The target is ribosomal protein S27 from Alphaproteobacteria, possibly a single domain of it: MLTALVLVCSIVATPDLRNCDALNARIVMLVPQAYESPVTCAMHGQAYLAETAIGRALSGNDRVKIVCLRQEALNELIAKLPNQ

The starting antibody Fv, with its heavy chain (HC) and light chain (LC) each numbered sequentially, is: VH: QVQLVQSGAEVKKPGSSVKVSCKASGGTFGILLFGWVRQAPGQGLEWVGSVILLRGTANYARKFQGRVTITADKSSNIAYMELTSLRFEDTAVYYCARALLIEDGGRIILFPGVLHVWGQGTTVTVSS VL: QSALTQPPSASGSPGQSVTISCTGTYNDADVGNGASWYQQHAGKVPKLMIFENSMRPSGVPDRFSGSKSGNTASLTVSGLQAEDEADYYCSSPLGNGHSLVFGGGTKLTVL

All structures and binding effects described here are computed predictions, not experimental measurements.

The first round makes HC I108V in CDR-H3, and the modelled interface is essentially unchanged. Isoleucine packs against target L30 and L81 and forms a main-chain hydrogen bond with L30. The shorter valine loses L81 but keeps both interactions with L30, suggesting that the extra reach matters little. The starting design remains the current lead.

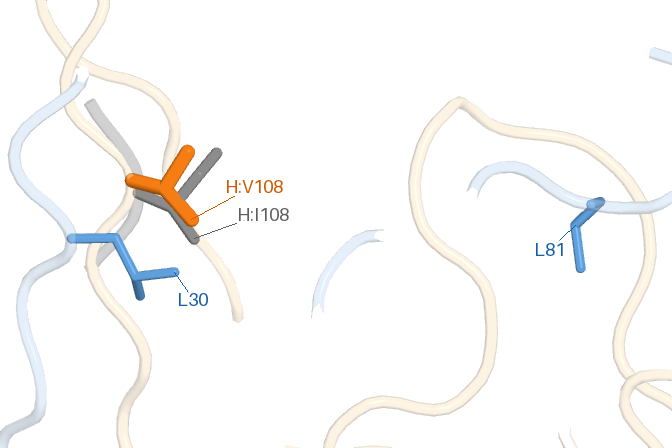
HC I108V is shown near target L30 and L81, with the old side chain gray, the new one orange and target residues blue. Throughout, dashed lines are the polar contacts of just the one model drawn; a bond that most other predictions lack is treated as absent in the text.

With HC E103R/D104E/G113E, all in CDR-H3, the modelled interface improves. Where glutamate only grazed target P82, HC R103 hydrogen-bonds to its backbone and lies against target N83. HC position 104 makes no stable contact before or after, HC E113 brushes target R26, and HC L54 gains packing on target K80. Arginine is a long hydrogen-bond donor suited to reaching a backbone carbonyl, but its share of the gain cannot be separated from the others. All three mutations enter the current lead.

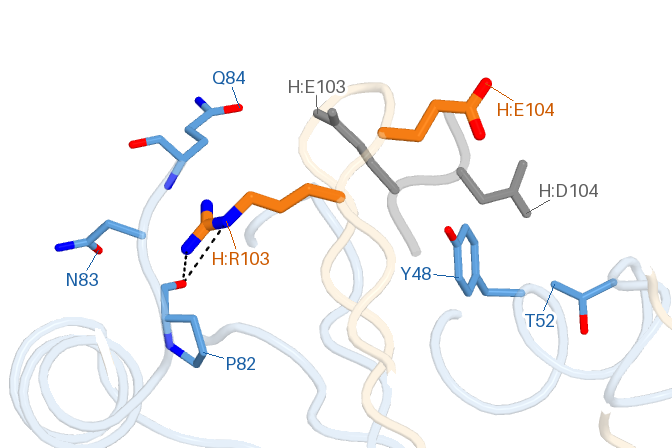
HC E103R and D104E are shown with target Y48, T52, P82, N83 and Q84.

HC R107M, further along the same loop, is favored by the calculation. Arginine rests on target P32 and Y48 and hydrogen-bonds to the latter. Methionine gives up that bond and P32, but packs on target M29, L30, V31 and Y48. A flexible, uncharged chain probably suits this largely nonpolar patch better. Nearby, HC E104 settles against target T52, while HC L32 loses target L81. The mutation is carried forward.

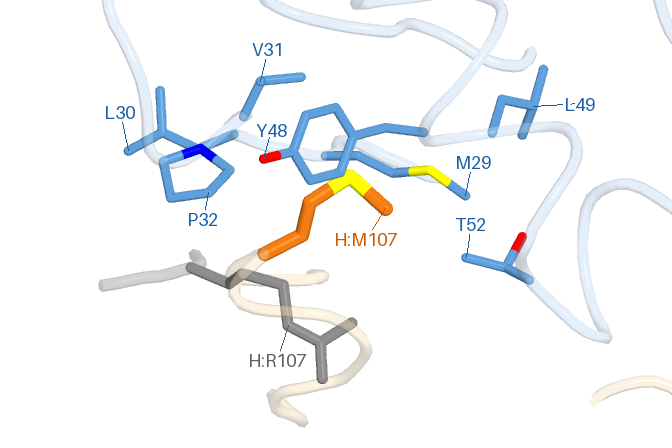
HC R107M is shown with target M29, L30, V31, P32 and Y48.

Combining HC L53I/I109F with LC G95V leaves the modelled interface about level. HC position 53 has no stable contact in either form. HC F109 keeps the isoleucine's packing on target M29 and I54 and adds L49 and T52, while LC V95 trades a main-chain hydrogen bond with target A13 for packing on V12. Other contacts shift, with HC M107 losing target L30 and LC H98 losing its hydrogen bond to target L23. Gains and losses may cancel, and none of these mutations is kept.

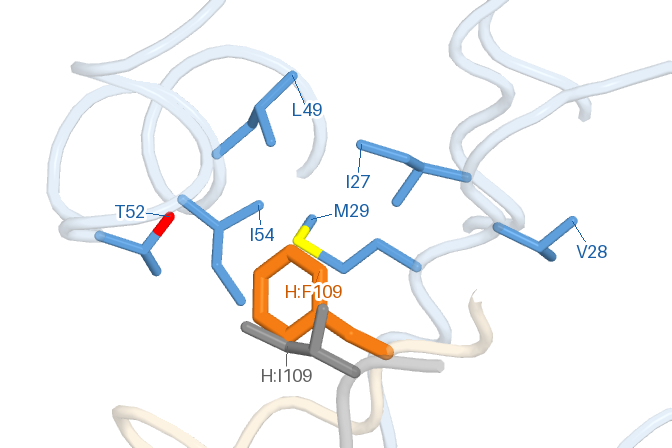
HC I109F is shown with target M29, L49, T52 and I54.

HC F111P with LC M55I/H98N is strongly disfavored by the calculation. In the current lead, HC F111 packs on target I27 and I54, LC M55 on target A53 and I54, and LC H98 lies against target L23 and N24, hydrogen-bonding to their backbone. The variant cannot be placed reliably on the target, so its contacts are unknown. Proline removes an aromatic ring and constrains the CDR-H3 backbone, which could be costly, but any of the three mutations may contribute. All are discarded.

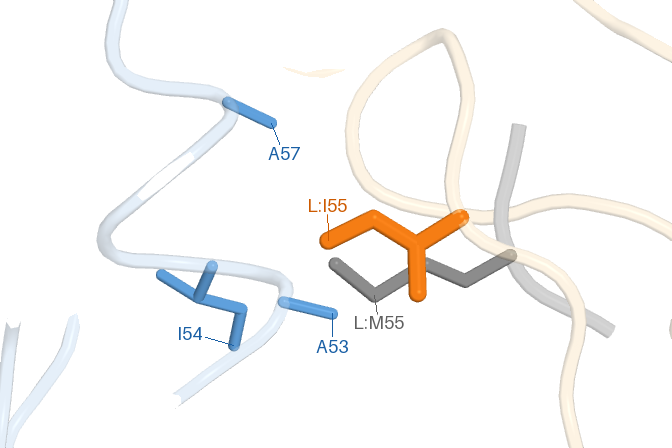
LC M55I is shown with target A53, I54 and A57.

LC G32A, in CDR-L1, makes no appreciable difference to the modelled interface. Glycine only skims target S59, and alanine has no lasting contact. Elsewhere HC R98 gains target P82, while HC P112 loses target R26 and LC H98 its hydrogen bond to target L23. The position appears peripheral, and glycine stays.

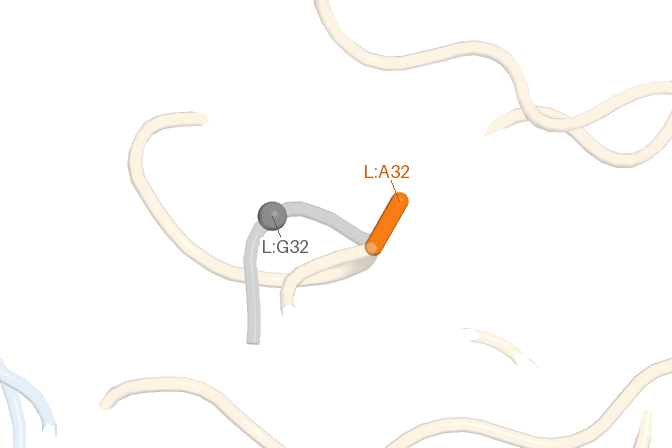
LC G32A is shown with the old binder laid onto the new pose and no target residue close enough to draw.

The modelled interface deteriorates with LC E52M in CDR-L2. Glutamate forms a salt bridge with target R26, whereas methionine packs on target I27 and I54. HC M107 also shifts, losing target L30 and V31 and gaining P32. The new nonpolar contacts apparently do not repay the loss of a charge partner for the arginine, and the current lead keeps its glutamate.

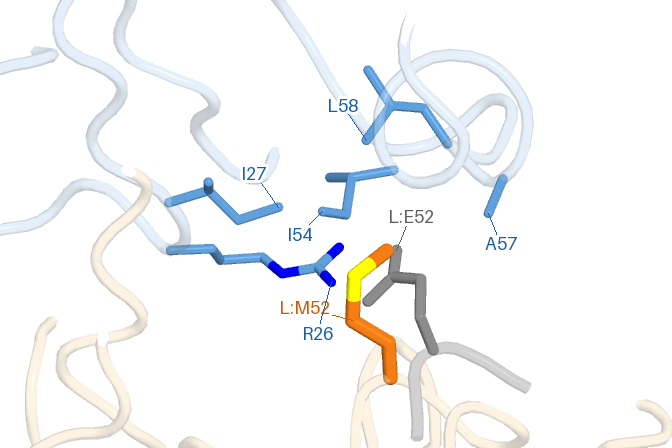
LC E52M is shown with target R26, I27 and I54.

HC I109L is disfavored by the calculation and is not retained. Both isomers pack on target M29 and I54. HC M107 loses target L30 and LC H98 its hydrogen bond to target L23, but the same losses accompanied the neutral combination containing HC I109F, so the contacts do not explain the result. Side-chain shape may matter here in ways that hydrophobicity alone does not capture.

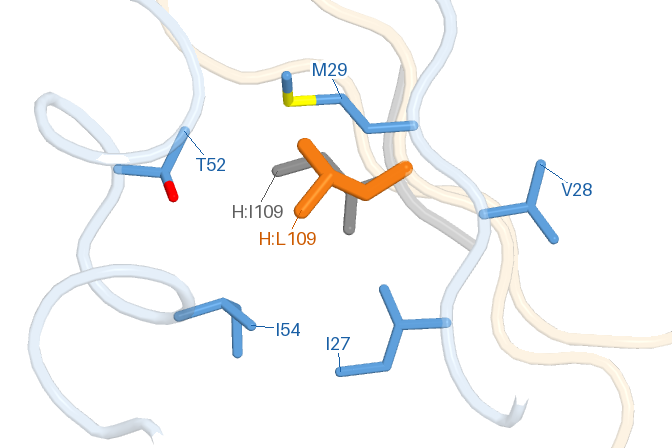
HC I109L is shown with target I27, V28, M29, T52 and I54.

The next round tries HC P112R in CDR-H3, and the modelled interface improves. Proline simply rests on target R26. Arginine packs on target L23 and R26, hydrogen-bonds to the backbone of A22 and A25, and forms a main-chain hydrogen bond with R26. Unlike proline, it has a backbone NH to donate, so the gain plausibly comes from both main chain and side chain. HC I31 also gains target L23, although HC E113 loses target R26 and LC H98 its bond to L23. HC P112R joins the current lead.

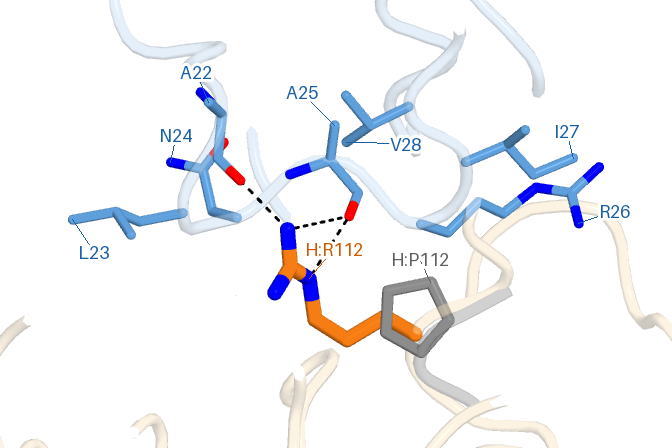
HC P112R is shown with target A22, L23, A25 and R26.

LC G95D, in CDR-L3, is neither favored nor disfavored by the calculation. Glycine at this stage only brushes target V12 and A13, and aspartate only V12. The added charge finds no partner and is not adopted.

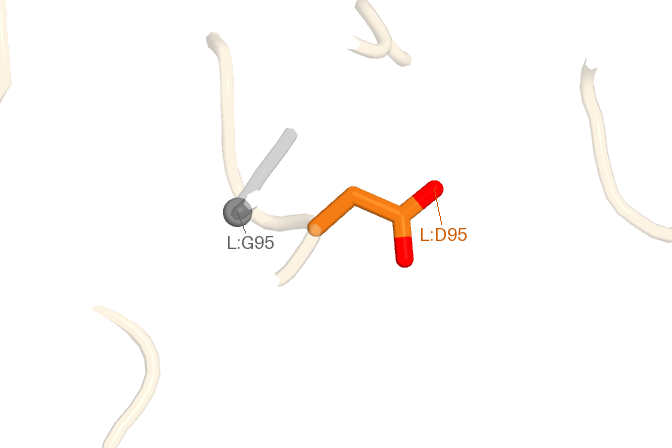
LC G95D is shown with no target residue close enough to draw.

With HC I31F, in CDR-H1, the modelled interface holds steady. Isoleucine packs on target L23 and L77, while phenylalanine lies on target I78 instead. One hydrophobic contact surface seems to substitute for another, and the current lead retains isoleucine.

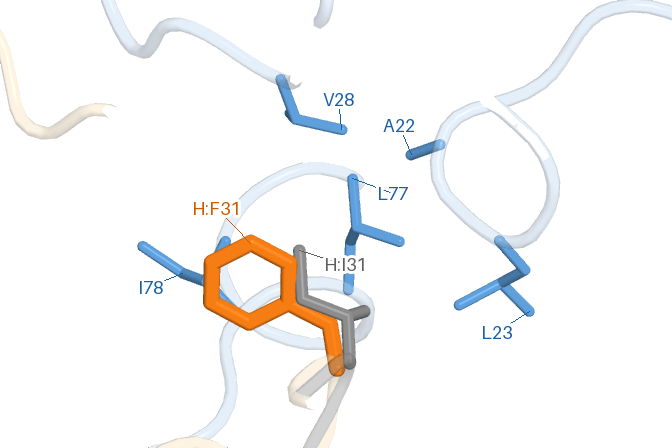
HC I31F is shown with target L23, L77 and I78.

HC G105K, in CDR-H3, leaves the modelled interface much as it was. Glycine grazes target Y48, and lysine makes only glancing contact with target P32, Y48 and E51. Although E51 carries the opposite charge, no salt bridge appears, and the lysine is not kept.

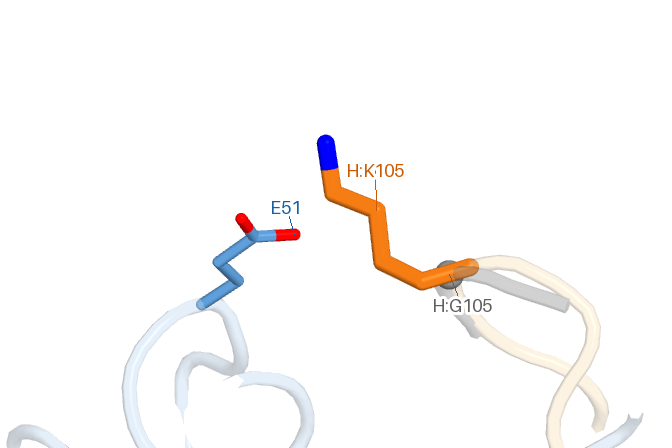
HC G105K is shown near target E51.

The calculation is indifferent to HC T28R in CDR-H1. Threonine's packing on target L81 gives way to a main-chain hydrogen bond with target K80, and HC I31 gains one with target L77. Neither bond uses the arginine side chain, and the exchange is not carried forward.

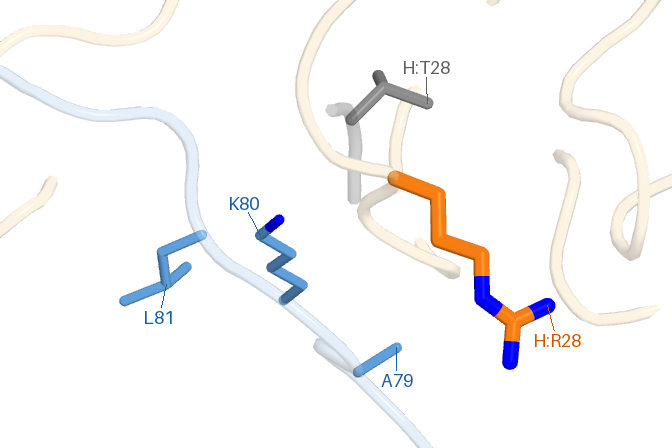
HC T28R is shown with target A79, K80 and L81.

HC T28Y also leaves the modelled interface about the same. Tyrosine packs on target A79 in place of L81 and forms a main-chain hydrogen bond with K80, while HC G30 gains one with target L77. This edge of the site seems able to rearrange without net benefit, so threonine stays.

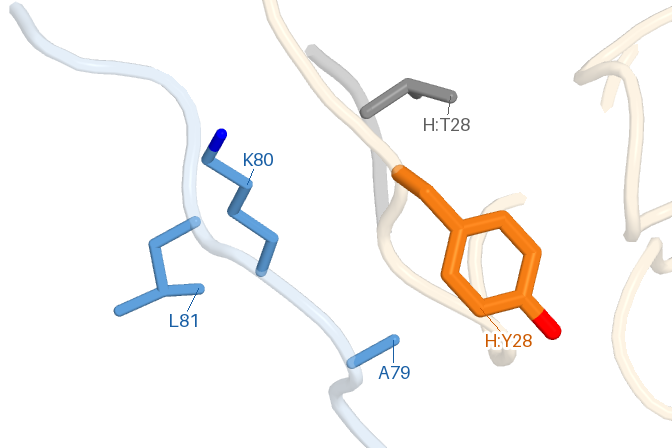
HC T28Y is shown with target A79, K80 and L81.

On introducing HC G106W in CDR-H3, the modelled interface deteriorates. Glycine lightly touches target L30 and P32. Tryptophan packs on P32, but HC E104 loses target T52 and HC M107 loses target L30 and V31. The bulky ring, or the loss of glycine's backbone freedom, probably unseats these neighbours. The mutation is rejected.

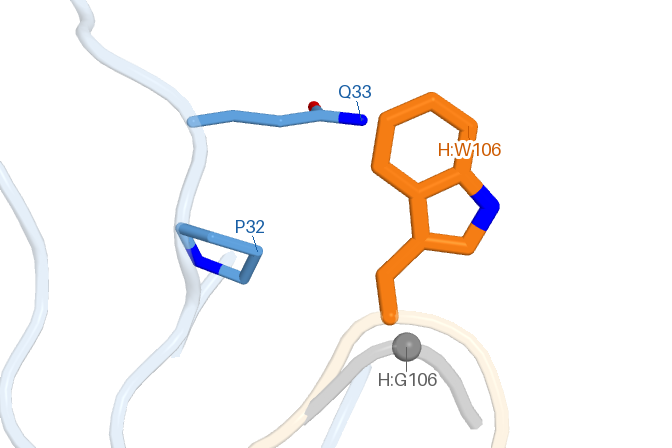
HC G106W is shown with target P32 and Q33.

LC A29I, in CDR-L1, has little effect on the modelled interface. Alanine is in marginal contact with target V12, and the larger isoleucine makes no stable contact. With nothing for the added bulk to pack against, the current lead is unchanged.

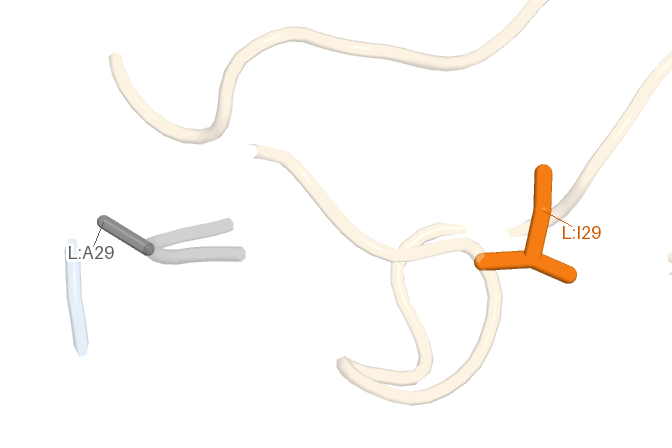
LC A29I is shown with the old binder laid onto the new pose and no target residue close enough to draw.

HC T28E is neutral in the calculation and is not adopted. Threonine's packing on target L81 is reduced to a faint touch on K80 and L81, with no salt bridge to the lysine, and HC I31 loses target L23. Basic, aromatic and acidic replacements all fare alike, suggesting that this side chain contributes little.

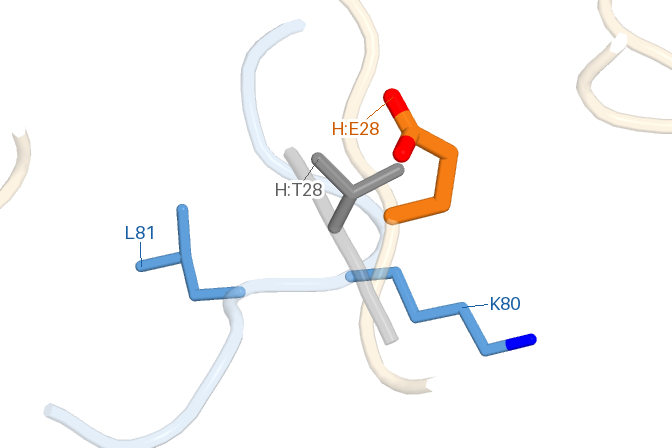
HC T28E is shown with target K80 and L81.

The best design carries HC E103R/D104E/R107M/P112R/G113E on an unaltered LC. It is strongly favored over the starting design by the calculation, and its interface is predicted with confidence: VH: QVQLVQSGAEVKKPGSSVKVSCKASGGTFGILLFGWVRQAPGQGLEWVGSVILLRGTANYARKFQGRVTITADKSSNIAYMELTSLRFEDTAVYYCARALLIREGGMIILFREVLHVWGQGTTVTVSS VL: QSALTQPPSASGSPGQSVTISCTGTYNDADVGNGASWYQQHAGKVPKLMIFENSMRPSGVPDRFSGSKSGNTASLTVSGLQAEDEADYYCSSPLGNGHSLVFGGGTKLTVL

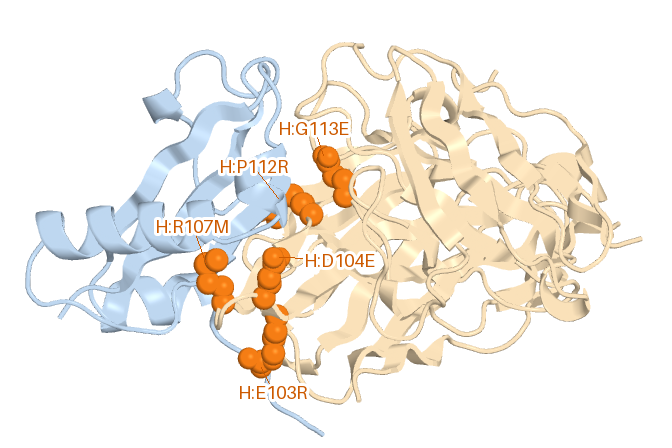
The whole final complex is shown with the target pale blue, the binder pale orange and side chains that differ from the start as orange spheres.

The predictions favor a binder whose CDR-H3 runs along the target strand from R26 to L30, with main-chain hydrogen bonds from HC R112, L110 and I108 to target R26, V28 and L30. Nonpolar side chains flank this pairing: methionine at HC 107 against target M29, L30, V31 and Y48, isoleucine at HC 109 against M29 and I54, and phenylalanine at HC 111 against I27 and I54. Polar residues are favored where they have specific partners, with arginine at HC 112 reaching the backbone of target A22 and A25, and glutamate at LC 52 pairing with target R26. CDR-H1 and CDR-H2 add packing on target L23, L77, I78 and L81.

The calculation argues against replacing the LC E52 salt bridge with nonpolar packing, placing tryptophan at HC 106, exchanging HC I109 for leucine, or combining HC F111P with LC M55I/H98N. The substitutions tried at HC 28, 31 and 105 and at LC 29, 32 and 95 are tolerated but bring no predicted gain in binding.